# Side-chain replacements in a minibinder against a DUF1579 protein

The binder covers a surface made mostly of β-strands, where aromatic and aliphatic side chains are bordered by charged residues and loops. The target is a DUF1579 domain-containing protein from Acidobacteriota, possibly just one domain of it. All structures and outcomes here come from computation, and no affinity has been measured.

Target sequence: MESAMLSVKCQTRRASLGGALLLLAASFGLPAQGGFAQSAAGQRARPCAERPEARQFDFWVGEWDEEVGNKKARTNSVQLILGDCVVLENWAGAGGMNGKSFNFYNAAARKWHQTWVDDRGGVLEFAGEFKDGAMRFAGEASHSDGTKMTQRLTFFPLEKDRVRQLWEQSNDGGKTWAVVFDGVYLRKKPS

Starting binder, 64 residues: MFDVKKLDADKLDASDMTFLEFYLFNLEVMLDDLDPDDPSNREERRELSEAIDIIEDVFEEFDA

Predicted structure:
């Protein structure tokens, strides 16, 4: 276990490594188009909203709590932004750390990507895909001696109101995996 | 379980602290899952509590 802790230190530092129009007559002085009914479909095109692959992480959108016994736990506010092209995570830890992640499907690469940044300046980067019912991210980093560590971060939609997040790392090229974090977020309910 | 007893805050970077933030919560969940009145898990509860305390001290030193 000690080597895994040292490896995370080295890896996270190195792996901090490796892109409309309103058409309605009421919009900003544009003239009314007599025969053009001005339907809601006349709004700016929404290519990410309509791309099935870009919707694969929508199960994570929402307001979430994670509890440990009767203690205050983490909160996570997850929104769609930029015309639904990005799933933005806003994470708040019980100890006061805040982090955000920027999650998007790159259609040219046919891959999901995540960049995490937090208010200590920590940076994590992952690429992934939705497969076998879960969003599966992977990342690589290097130890200071040049050996490699692999990380994987998986989000499982358990139910509409429950998401499991599992973060693992491997010091042996994926032969064995140690759990960094395994937790379940519960969707906040109106009180 | 990762061996946290050899952590040295002076040798950690910000991304290491991201790892420790998530790992600390994992240990808290593990501890919460153990019945505090069951003597058969007393050693495991003690080990988890020690690890949690060590990581919290690392945060205190790193954030100082």
């Amino acid at each position: 276990m000690e080597s895994a802790m040292l490896s995370v230190k080295c890896q996270t530092r190195r792996a901090s490594l490796g892109g409309a129009l309103l058409l309605l007559a009421a919009s900003f002085g544009l003239p009314a188009q007599g025969g053009f009914a001005q339907s809601a479909a006349g709004q700016r095109a929404r290519p990410c909203a309509e791309r099935p692959e870009a919707r694969q992480f929508d199960f994570w959108v929402g307001e979430w709590d994670e509890e440990v016994g009767n203690k205050k736990a983490r909160t996570n506010s997850v929104q769609l932004i930029l015309g639904d092209c990005v799933v933005l995570e806003n994470w708040a830890g019980a100890g006061g750390m805040n982090g955000k992640s920027f999650n998007f499907y790159n259609a040219a690469a046919r891959k999901w990507h995540q960049t995490w940044v937090d208010d200590r300046g920590g940076v994590l980067e992952f690429a992934g895909e939705f497969k076998d019912g879960a969003m599966r991210f992977a990342g690589e980093a290097s130890h200071s001696d040049g050996t490699k560590m692999t990380q994987r971060l998986t989000f499982f939609p358990l139910e509409k109101d429950r998401v499991r997040q599992l973060w693992e790392q491997s010091n042996d090229g994926g032969k064995t995996w140690a759990v960094v974090f395994d937790g379940v977020y519960l969707r906040k309910k109106p009180s | 379980m990762f061996d946290v007893k050899k952590l040295d805050a002076d040798k950690l970077d910000a991304s290491d602290m991201t790892f420790l933030e998530f790992y600390l919560f994992n240990l808290e969940v593990m501890l919460d899952d153990l019945d505090p009145d069951d003597p058969s898990n007393r050693e495991e509860r003690r080990e988890l509590s020690e690890a949690i305390d060590i990581i919290e001290d690392v945060f205190e030193e790193f954030d100082a």

The binder's first helix lies across target W91, W116, W167, V180 and F181, and its second helix reaches target R120. Each step modifies the working design, the best so far, and is compared with it. Numbered positions always belong to the binder.

## The first helix and the R120 edge

Step 1, F to V at position 19, is predicted to be helpful. Phenylalanine in this first-helix position rests against target Q169 and V180, whereas valine keeps V180 and meets W167 in place of Q169. A compact nonpolar side chain seems to fit better beside the tryptophan. V19 enters the working design.

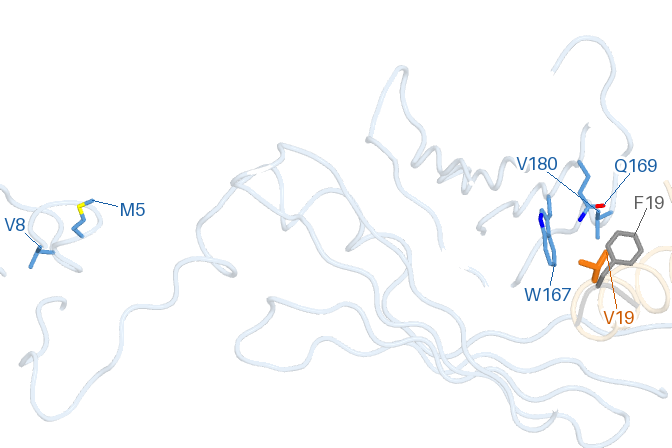
F to V at position 19 near target W167, Q169 and V180, with the old side chain gray, the new one orange and target residues blue. Here and below, any dashes link polar atoms that lie close in one sampled model; the discussion ignores those that don't recur across predictions.

Step 2 combines E to K at position 21 with Y to F at position 23, and is predicted to bind worse. Binder E21 forms a salt bridge with target R120 and lies against W91 and M97, of which lysine retains only M97. Either ring at position 23 contacts target V180. Binder F2 gains target Q169, but binder A14 and M17 leave R120. Reversing the charge beside an arginine is the likelier cause, though it is not tested alone.

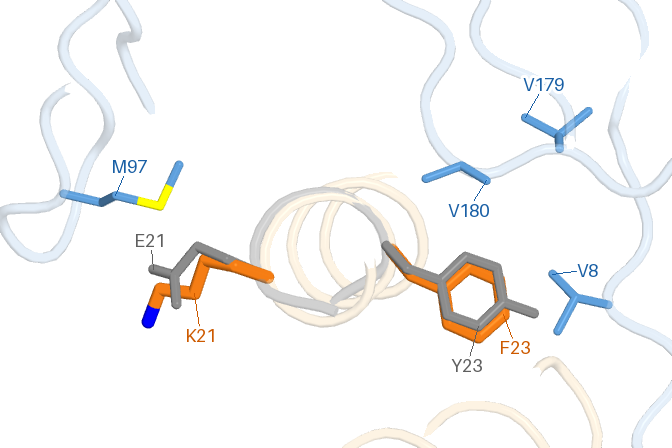
E to K at position 21 and Y to F at position 23 near target M97 and V180, with the old binder superposed on the new pose.

Step 3, V to F at position 19 with D to S at position 63, gives a large predicted loss. The restored phenylalanine contacts target W167 and V180, as valine does, but serine gives up the second helix's salt bridge to target R120. The binder shifts, and its A14 also loses R120. Step 1 argues against the phenylalanine, and the missing charge may add to the cost.

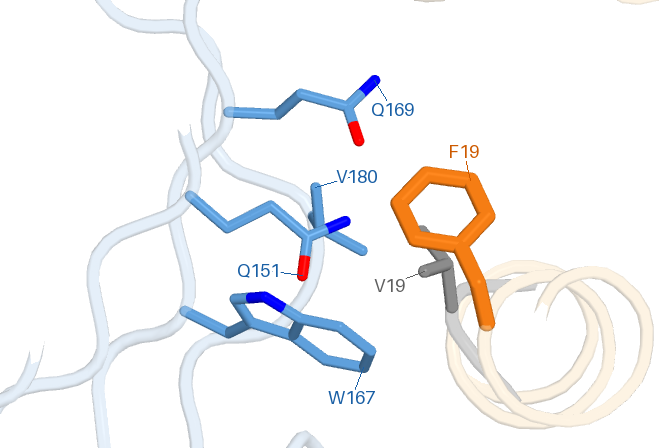
V to F at position 19, with target Q151, W167, Q169 and V180.

In step 4, S to M at position 15 and D to W at position 63 together underperform in silico. Methionine trades serine's hydrogen bond to the target V123 backbone for contact with L124 and M149. Tryptophan lies against target R120 without aspartate's salt bridge. Binder T18 gains packing against target D118, while binder A14, M17 and F59 lose R120. The added nonpolar contact apparently does not make up for what is lost.

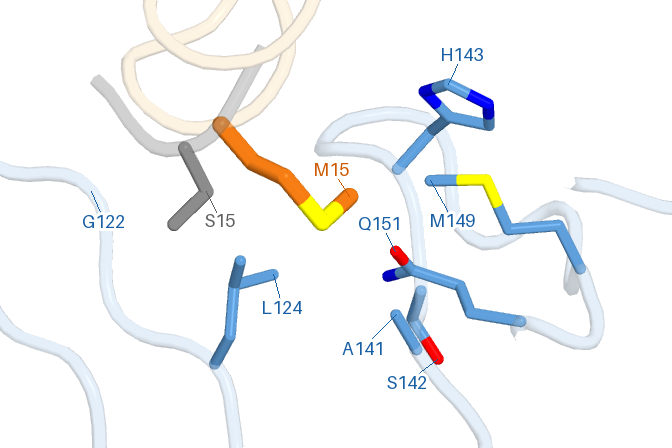
S to M at position 15, with target L124, H143 and M149.

Step 5 pairs A to L at position 14 with T to S at position 18 and is predicted to be deleterious. Alanine touches target R120 and G121, but leucine reaches only G121. Serine preserves threonine's hydrogen bond to target D118 yet loses W116, plausibly for lack of the methyl group. Either replacement could be responsible.

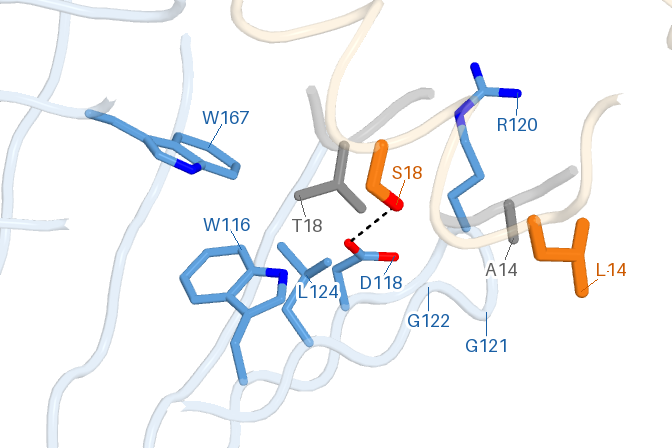
A to L at position 14 and T to S at position 18, with target W116, D118, R120 and G121.

## The amino terminus and the aromatic patch

Step 6, F to I at position 2, is predicted to be neutral. Phenylalanine in this loop has no persistent target contact, and isoleucine only grazes Q169, A178 and V180, apparently too lightly to matter. The working design still differs from the start only by V19.

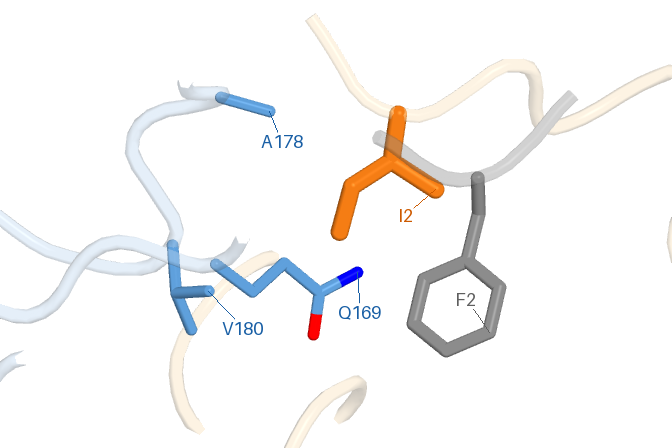
F to I at position 2, with target Q169, A178 and V180.

A predicted loss follows step 7, F to M at position 22. Binder F22 sits among target W91, W116, W167 and F181. Methionine keeps these partners except W116, and binder M17 loses target R120. This single replacement suggests that a broad, rigid ring fills the aromatic patch better than a flexible chain.

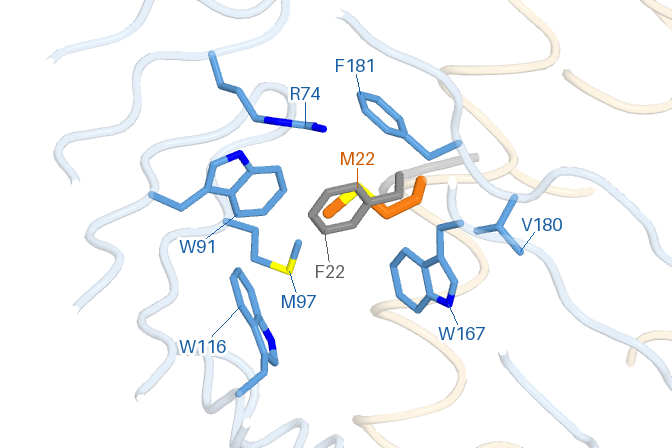
F to M at position 22, among target W91, W116, W167 and F181.

Step 8, F to Y at position 22 with Y to K at position 23, is predicted to be harmful. Tyrosine at position 22 also loses target W116, and lysine only brushes V179 and V180, where binder Y23 rests on V180. The pose changes, and binder F59 leaves target R120. The extra hydroxyl may suit the patch poorly, but its effect cannot be separated from the loss of the neighboring ring.

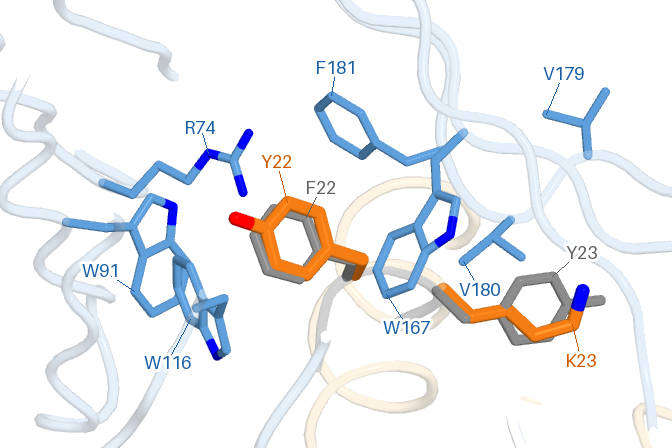
F to Y at position 22 and Y to K at position 23, with target W116, W167, V179 and V180.

With F to I at position 25 and V to G at position 29, step 9 outperforms the working design in silico. Isoleucine keeps phenylalanine's contacts with target R74 and F181, drops E66 and V68, and gains W91. Position 29 stays marginal, with valine skimming target E66 and V68, and glycine V68 and G69. Binder M17 loses target R120. Smaller side chains may let the helix settle toward the aromatic patch, although neither earns individual credit. Both are carried forward.

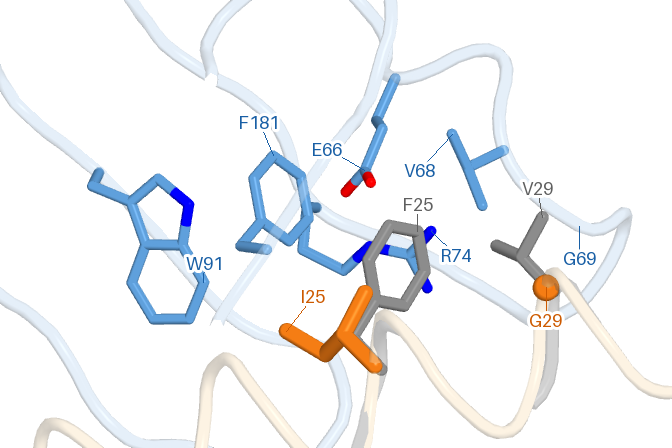
F to I at position 25 and V to G at position 29, with target V68, R74, W91 and F181.

## The binder's loop and the margins of the interface

Step 10, F to H at position 2, leaves predicted binding essentially unchanged. Neither ring holds a lasting contact with the target, which fits the tolerance seen in step 6. F2 stays.

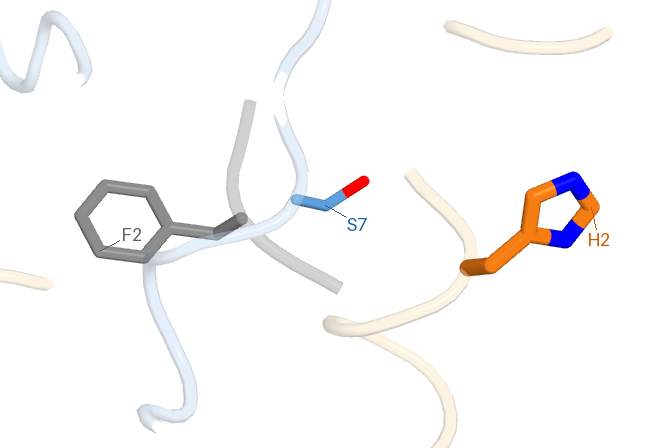
F to H at position 2 with target S7, the old binder superposed on the new pose.

Step 11, D to A at position 10 with F to I at position 59, brings a predicted gain. Position 10, in the loop, has no steady target contact before or after. On the second helix, isoleucine touches target R120 more lightly than phenylalanine does, while binder M17 and E21 gain packing against it. Removing the ring may let the arginine settle against the first helix, but an indirect effect of the loop replacement is also possible. Both join the working design.

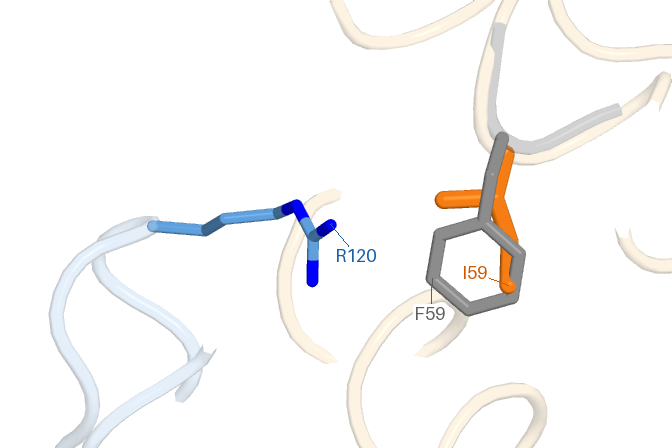
F to I at position 59 beside target R120, with the old binder superposed on the new pose.

Step 12, M to I at position 17 with E to R at position 56, is predicted to be harmless but no improvement. Isoleucine lies against target R120 as methionine does, and neither residue at position 56 engages the target steadily. The pose shifts and binder E21 loses its packing on R120, with no evident net cost.

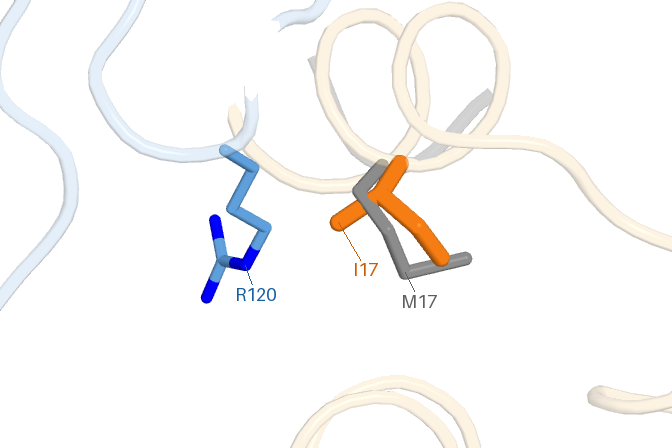
M to I at position 17, beside target R120.

For step 13, K to D at position 11, the predicted effect is neutral. Both residues hydrogen-bond to target S144 through their own backbone, which probably explains why the charge reversal is tolerated despite a shift in pose.

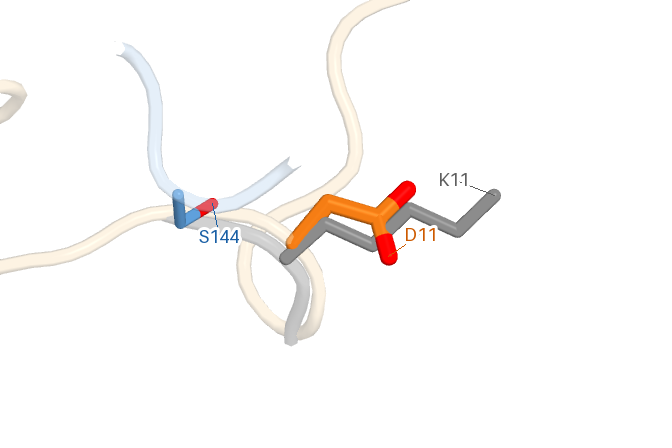
K to D at position 11, beside target S144.

Step 14 combines F to I at position 2 with M to I at position 17 and performs on a par with the working design in silico. Position 2 exchanges faint contacts with target H143 and Q169 for faint ones with Q169, A178 and V180, while position 17 keeps R120. As the binder shifts, its E21 loses packing on target R120 and its D32 on target K71. The outcome agrees with steps 6 and 12.

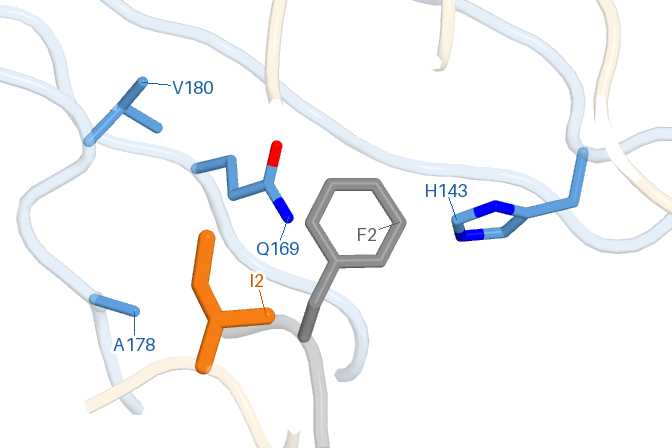
F to I at position 2, with target H143, Q169, A178 and V180.

Step 15, V to N at position 19 with D to S at position 32, is predicted to bind worse. Asparagine keeps target W167 and adds a hydrogen bond to Q169, but loses V180. Serine exchanges aspartate's contact with target K71 for a hydrogen bond to the G69 backbone. The new bonds may not repay placing an amide on nonpolar surface and removing an acid beside a lysine.

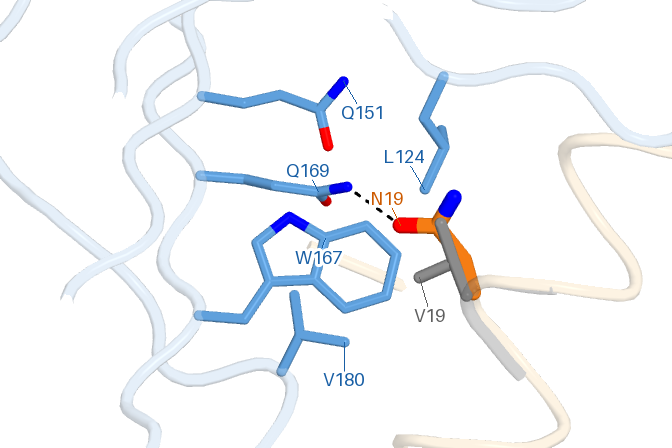
V to N at position 19, with target W167, Q169 and V180.

Step 16, M to Q at position 30 with E to Q at position 44, yields neither a predicted gain nor a loss. The pose moves, but these positions, in the first and second helices respectively, have no stable target contact before or after. Neither replacement is kept.

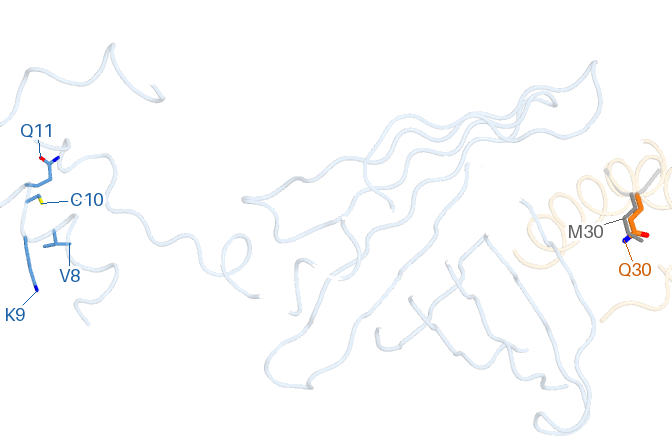
M to Q at position 30, with target V8, K9, C10 and Q11.

## The interface as a whole

The best design is that of step 11, carrying A10, V19, I25, G29 and I59. It is predicted to bind far better than the start, and its interface is modelled with confidence.

Final binder: MFDVKKLDAAKLDASDMTVLEFYLINLEGMLDDLDPDDPSNREERRELSEAIDIIEDVIEEFDA

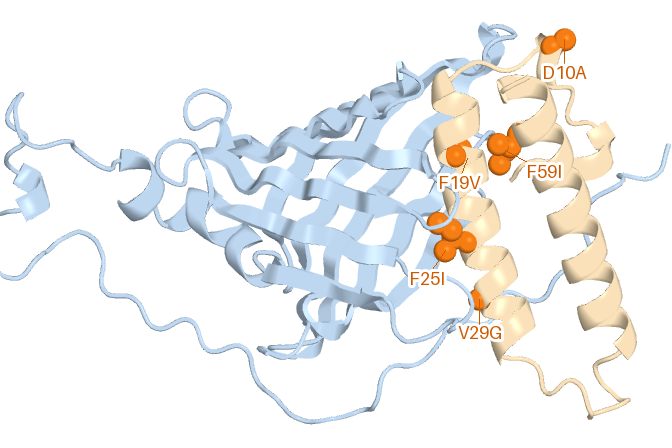
The final complex, with the target pale blue, the binder pale orange and side chains that differ from the start as orange spheres.

The predictions favor a nonpolar helical face against the target's aromatic patch. Position 22 is best served by phenylalanine, which spans target W91, M97, W116, W167 and F181. Compact branched residues flank it: valine at position 19, against target W167 and V180, and isoleucine at position 25, against R74, W91 and F181, a choice tested only together with glycine at position 29. Binder Y23 and N26 cover target V180, and N26 also hydrogen-bonds to the D182 backbone.

Around this core, the predictions favor keeping acids at positions 21 and 63 for target R120, serine at position 15 for the V123 backbone, and threonine at position 18 for W116 and D118, though this evidence comes from paired replacements. Positions 2, 11, 17, 30, 44 and 56 tolerate the alternatives tried. The computed results argue against phenylalanine at position 19 and methionine at position 22 and, less directly, against polar groups in the core or giving up the salt bridges to target R120.